Engineer: The target is a chemotaxis protein from Rhodobacterales, possibly just one domain of it: MSTSIPLNILMERLGKQLHRLAEMGADIEDAVGRTISRTAPSPSDLPTLQEIDNLVQSLQGLAGYVERLADQVDTIVRVDTSEPIRAVNQKSLAAVLIGCDTVAVEAGSADFF

The starting design is a 74-residue minibinder: SEEARQEALRILKKVIEEGEATPEELERLKRDFPDYYEWVKAYLDALADPSKRPSYIRALKEVLKGAYQQLAAQ

The predicted pose of the binder on its target:
Amino acid sequence: MSTSIPLNILMERLGKQLHRLAEMGADIEDAVGRTISRTAPSPSDLPTLQEIDNLVQSLQGLAGYVERLADQVDTIVRVDTSEPIRAVNQKSLAAVLIGCDTVAVEAGSADFF
Amino acid sequence: SEEARQEALRILKKVIEEGEATPEELERLKRDFPDYYEWVKAYLDALADPSKRPSYIRALKEVLKGAYQQLAAQ
Repeated sequence: MSTSIPLNILMERLGKQLHRLAEMGADIEDAVGRTISRTAPSPSDLPTLQEIDNLVQSLQGLAGYVERLADQVDTIVRVDTSEPIRAVNQKSLAAVLIGCDTVAVEAGSADFF
Repeated sequence: SEEARQEALRILKKVIEEGEATPEELERLKRDFPDYYEWVKAYLDALADPSKRPSYIRALKEVLKGAYQQLAAQ
């Protein structure tokens, strides 16, 4: 897989992943609300719900910001991802960012948890 | 008191169904059921804040519904 990738494409991929994380945060927020509803609401649970909403808002804001920056980057600008990708320990995320994400995970892949 | 409980039920139902309460209703709820007041205030503040996400508002509404059900069961 090429490690030299157009910068605007990398930024678009990052924005998409931030949106996906925001959607996951909203799902967690819904689940937490249902749990609090069942268990006699305490005001001490409110800060937790507020922090989840702050997380979702931040992820959506970062996603939109990065996507708008990508619109300003010339498509001839390329970056070498070989060093920066080493900071990404989650292999599935790293694969998506460098363009190696495939719907069909190879047979025998060690992705068991 | 039963009178305070019935008024809190009325206020909670109004907030859940209409998304509003008068200052007098909020003061009554704060005095009689301060824990429920905190959740009602958070919900009404979120409805008025365009930065708050639908999932957050939805979660708060579910909590208020739970509070109503629990208070009604007493």

How does it sit?

Analyst: Every structure and outcome here is computed, not measured. The binder lays helices 3 and 4 across two target helices and their connecting loop. Its W39 nestles among target I36, P41, D45 and L46, while its Y56 lies against target E29, L49, Q50 and D53. Binder K52 and R58 form salt bridges with target D53 and D30, respectively.

Engineer: What does the first trial, D35M+K52R, do to the binder?

Analyst: Predicted affinity is essentially unchanged. Binder R52 keeps the salt bridge to target D53, and M35 touches target P41 as well as P43, but binder E38 loses P43. Neither substitution is kept.

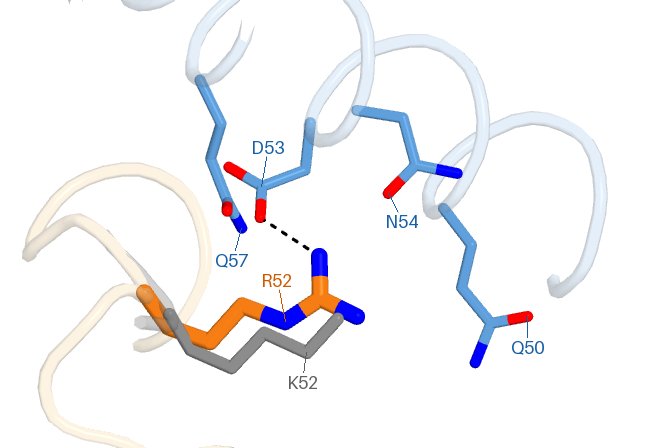
K52R near target D53 and Q57, with the old side chain gray, the new one orange and target residues blue. These views use one predicted model apiece and draw its polar contacts as dashes; some don't hold up in repeat predictions, and the text doesn't count them.

Engineer: And I57K+Q70M?

Analyst: This pair is predicted to bind better and becomes the parent sequence. Binder M70 reaches target T39 as well as A40, while position 57 has no steady contact as either residue. Methionine may suit the target loop, or lysine an exposed position, but their effects can't be separated.

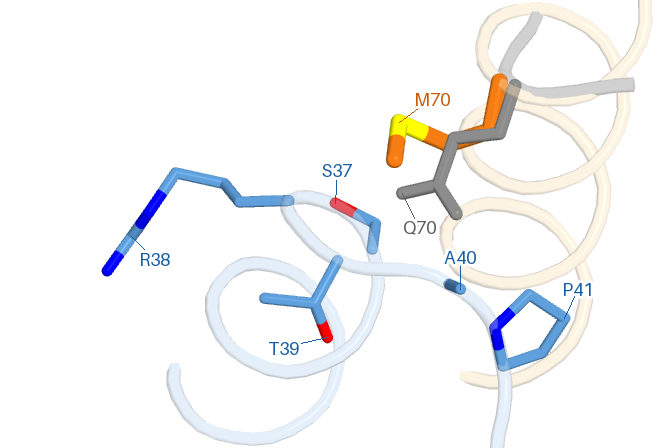
Q70M beside target T39, A40 and P41.

Engineer: What about Y56L?

Analyst: The modelled interface deteriorates, so tyrosine stays. Leucine still touches target E29, L49 and D53, but loses Q50 and the backbone hydrogen bond with E29. The smaller side chain probably covers this patch less well.

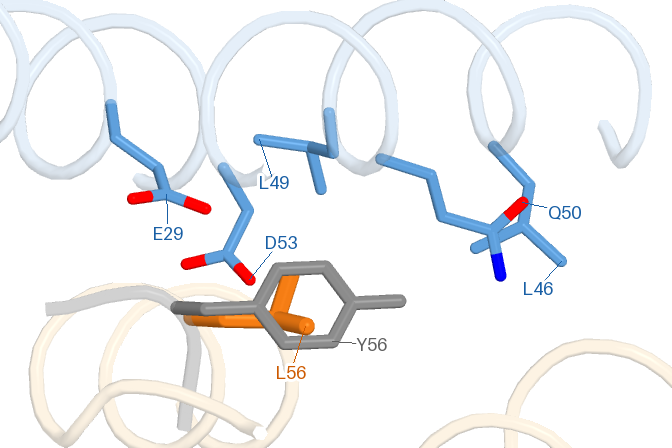
Y56L among target E29, L49, Q50 and D53.

Engineer: How does A67R fare?

Analyst: It comes out behind in the prediction and is dropped. Arginine touches target P41 as alanine does, but binder Y36 loses that proline, and binder D35 and E38 lose target P43. A long, charged side chain may disturb the fit around this nonpolar part of the loop.

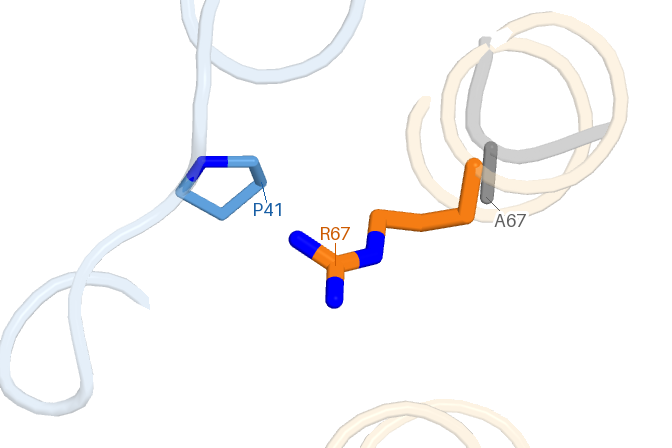
A67R next to target P41.

Engineer: What happens with V63A?

Analyst: The prediction hardly moves, and valine is retained. Alanine keeps target I36 and gives up G33, which binder E62 now touches. The extra bulk of valine seems dispensable.

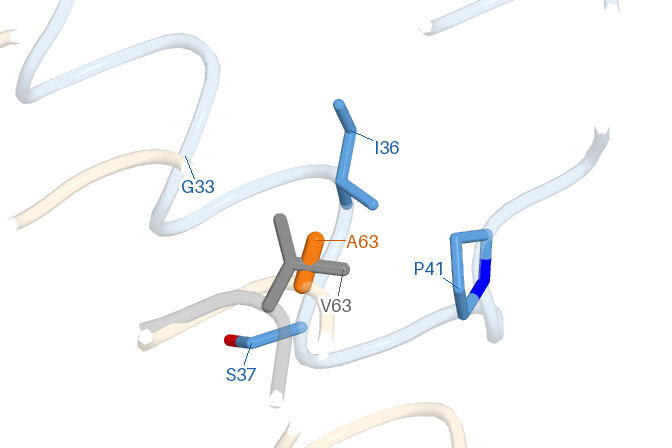
V63A facing target G33 and I36.

Engineer: And E62D?

Analyst: It is computed to be neutral and isn't adopted. Both acids merely graze the target near G33 and S37, so shortening the side chain has little to disrupt.

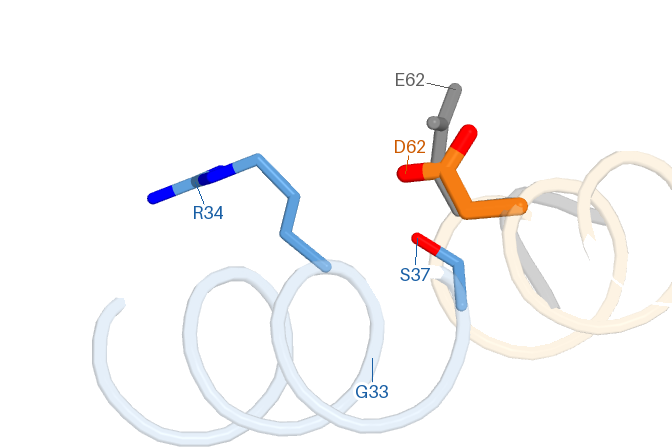
E62D near target G33, R34 and S37.

Engineer: What does R53G do in the binder's loop?

Analyst: Predicted affinity increases, and glycine joins the parent sequence. Arginine rests against target Q57, whereas glycine makes a backbone hydrogen bond to target D53, although binder S51 loses its bond to Q57. Removing the long side chain may let the backbone settle against the target helix.

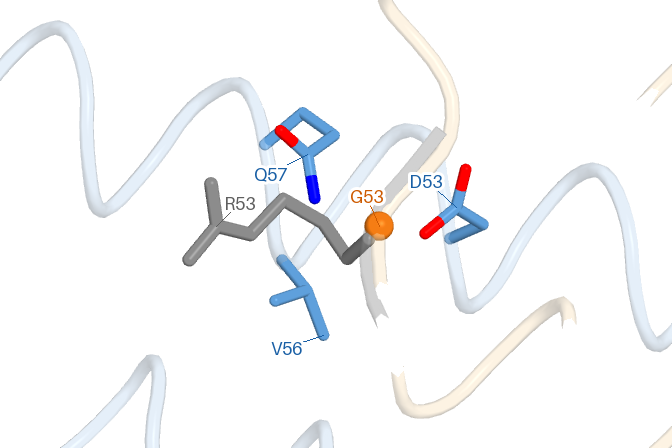
R53G beside target D53, V56 and Q57.

Engineer: Then G53V+M70Q?

Analyst: The modelled interface improves, and both are carried forward. Binder V53 keeps the backbone bond and adds packing against target D53, V56 and Q57. Binder S51 regains its bond to Q57, and binder K52 pairs with target D53. Position 70, glutamine again, keeps target A40 but loses T39. A compact hydrophobic residue at binder position 53 plausibly fills space without displacing the backbone, though this trial doesn't isolate it.

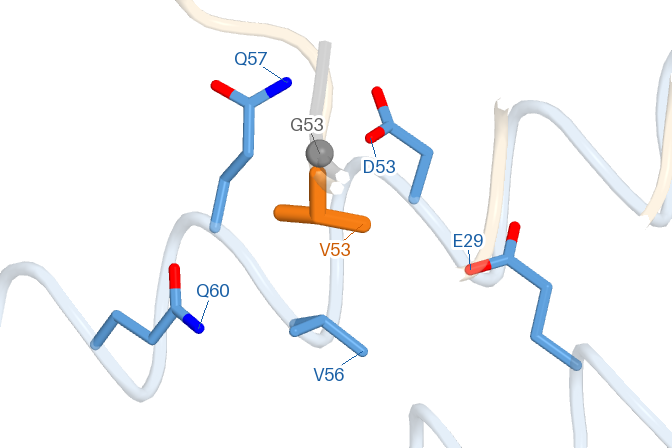
G53V with target D53, V56 and Q57.

Engineer: What is the result of G66H?

Analyst: It is predicted to bind far worse, so glycine remains. The glycine backbone hydrogen-bonds to target S37. Histidine also bonds to that serine and presses against it, while binder Q70 loses target A40. I infer that the helix passes too close here to accommodate a ring.

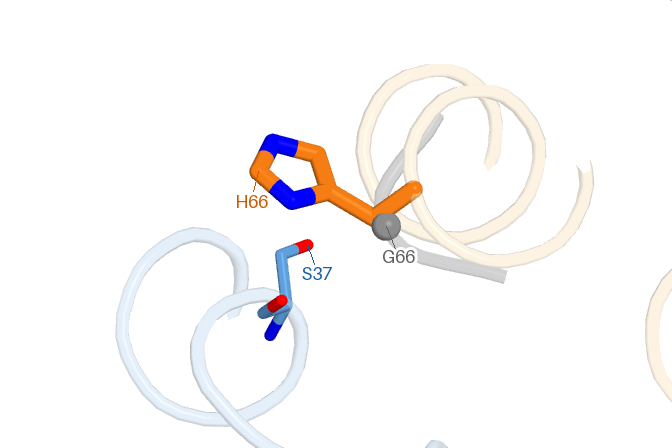
G66H next to target S37.

Engineer: And A42W?

Analyst: That substitution is computed to be unfavorable and is discarded. Tryptophan keeps alanine's contact with target L46 and reaches Q50 too. The added contacts don't explain the decline, though the ring may be too bulky for the space.

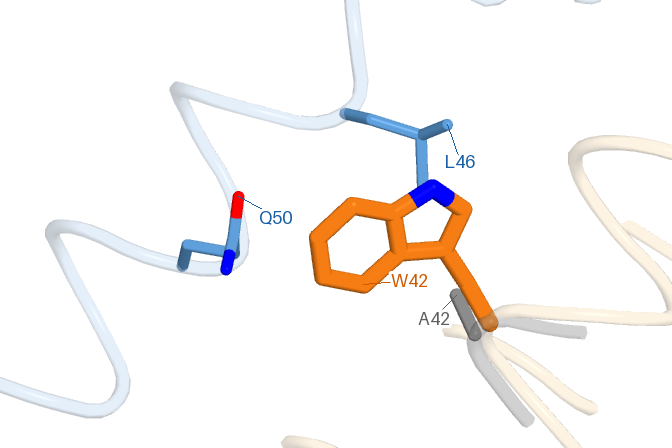
A42W against target L46 and Q50.

Engineer: What does E62D do in the current parent sequence?

Analyst: Again, predicted affinity stays about level, and glutamate is kept. This time the backbone bonds from binder positions 62 and 66 to target S37 both disappear, which suggests that they contribute little.

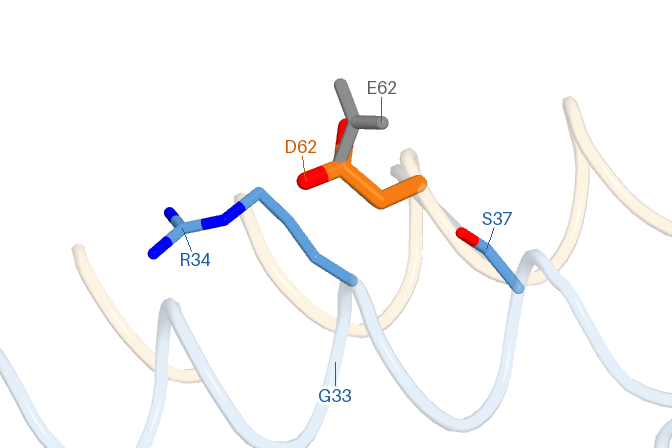
E62D alongside target G33, R34 and S37.

Engineer: How about K52R+Y56W?

Analyst: Predicted affinity decreases sharply, and neither is taken up. Binder R52 holds the salt bridge, and W56 touches the same target residues as tyrosine. However, the backbone bonds from binder positions 51, 53 and 56 to target Q57, D53 and E29 are lost. K52R belongs to an earlier neutral pair, so I suspect that the larger ring shifts the loop, but that remains unproven.

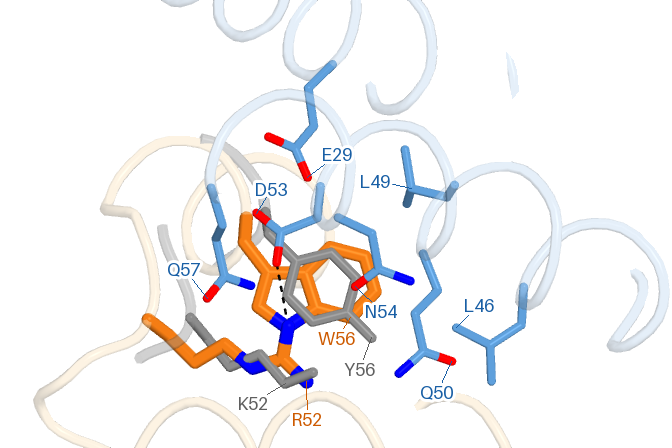
Y56W and K52R with target E29, L49, Q50 and D53.

Engineer: And S55N+Y56F?

Analyst: The pair comes out behind in the prediction and is set aside. Binder N55 hydrogen-bonds to target A26 and D30 instead of E29, and F56 also lets go of E29. The salt bridge from binder K52 disappears as well. Losing the hold on target E29 may matter, though either substitution could be responsible.

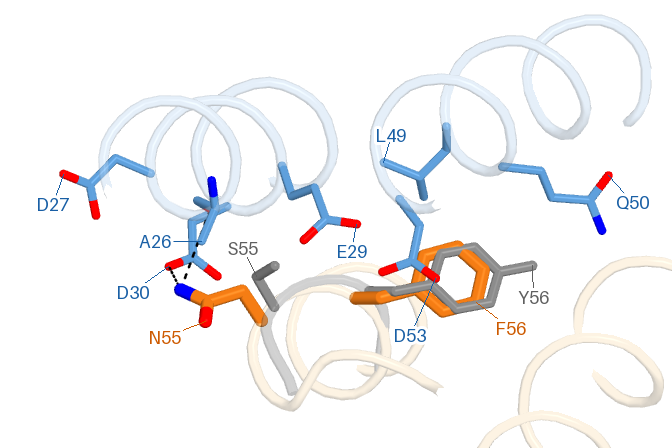
Y56F and S55N near target A26, E29, D30 and L49.

Engineer: What about V53R+Y56F?

Analyst: The modelled interface deteriorates greatly, so the parent sequence stands. Binder R53 touches only target Q57, giving up valine's packing on target D53 and V56 and its backbone bond. Binder F56 keeps tyrosine's packing but loses the backbone bond to target E29. Both could contribute, and arginine's poor fit would agree with the R53G result.

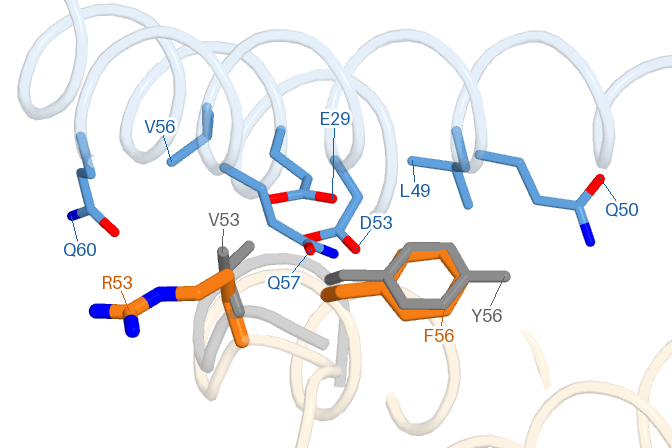
Y56F and V53R among target E29, D53, V56 and Q57.

Engineer: How does E38H+Q70E compare?

Analyst: It ties, more or less, in the prediction and isn't carried forward. Binder H38 adds target L46 to its P43 contact, and E70 rests on target A40 as glutamine does. These peripheral positions appear tolerant.

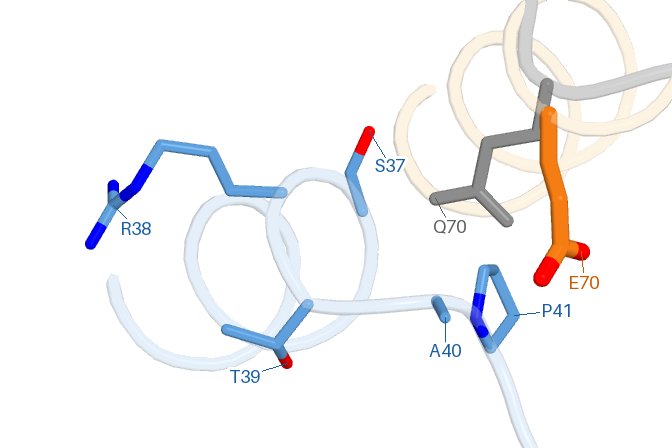
Q70E beside target T39, A40 and P41.

Engineer: What happens with S55Y+L60D?

Analyst: It is computed to be strongly unfavorable and is dropped. No reliable binding arrangement emerges, so the new contacts can't be read. In the parent sequence, binder S55 fits against target A26 and E29, and binder L60 skims target L46 and L49. Tyrosine might crowd the first site, while aspartate would put a charge beside leucines and could weaken the binder's helix.

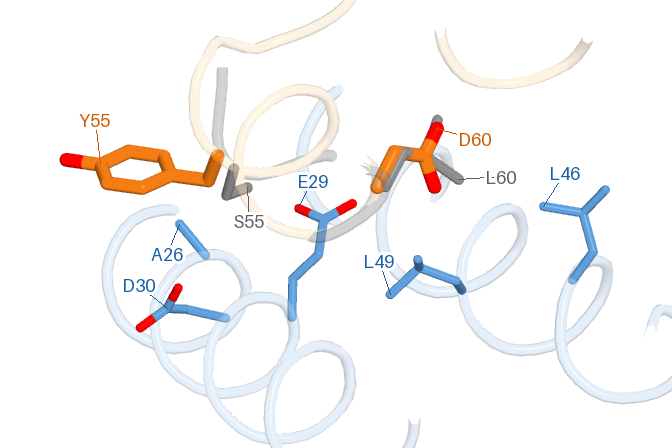
S55Y and L60D with target A26, E29, L46 and L49.

Engineer: And V53R+A67I?

Analyst: This design is predicted to bind much worse, and neither substitution stays. Binder R53 hydrogen-bonds to target Q60 but again loses target D53 and V56. Binder I67 sits more firmly on target P41 than alanine does. Arginine recurring in another large decline makes it the likelier cause, although isoleucine may contribute.

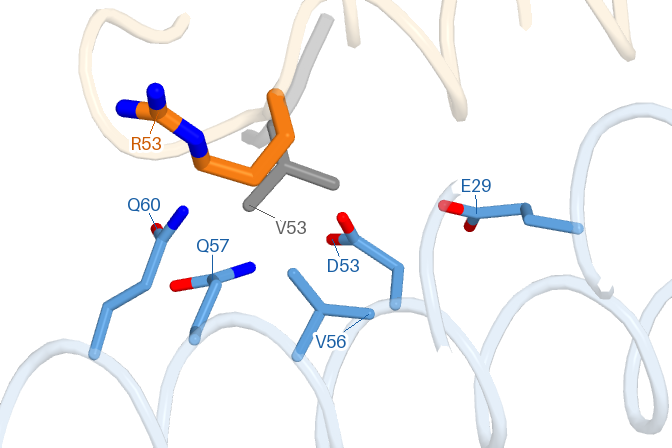
V53R near target D53, V56, Q57 and Q60.

Engineer: Which design is best overall?

Analyst: The one from the G53V+M70Q trial, which differs from the start by R53V+I57K. It is predicted to bind far better than the starting design, with a confidently modelled interface. Its sequence is: SEEARQEALRILKKVIEEGEATPEELERLKRDFPDYYEWVKAYLDALADPSKVPSYKRALKEVLKGAYQQLAAQ

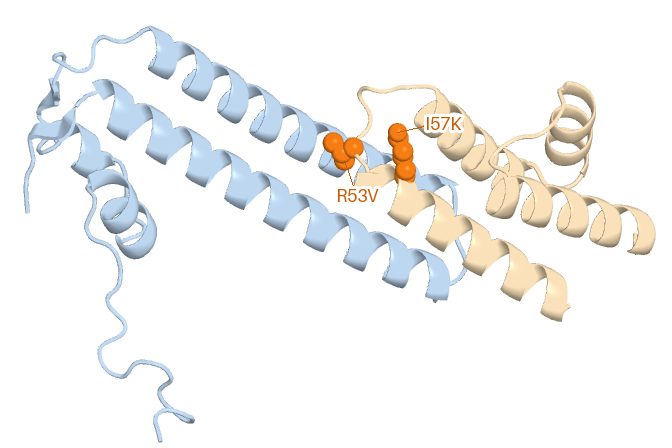
The final complex, with the target pale blue, the binder pale orange and the R53V and I57K side chains as orange spheres.

Engineer: So what does this target want from a binder?

Analyst: The predictions favor an aromatic core with compact neighbors. Binder W39, never varied here, covers the hydrophobic patch around target I36, P41, L46 and L49. Binder Y56 spans target E29, L49, Q50 and D53, and every design that replaces it falls behind, though only leucine is tried alone. At binder position 53, the preference is for a compact residue such as valine, which packs on target V56 and Q57 while its backbone bonds to target D53. Around these, binder S55 hydrogen-bonds to target E29, and the positive charges of binder K52 and R58 meet target D53 and D30.

The predictions also favor keeping the binder's A42, G66 and A67 small, whereas its positions 35, 38, 62, 63 and 70 seem more forgiving. They argue against arginine at binder position 53 or 67, a ring at 42 or 66, and the S55Y+L60D combination. On this surface, a side chain that touches more of the target doesn't necessarily raise predicted affinity.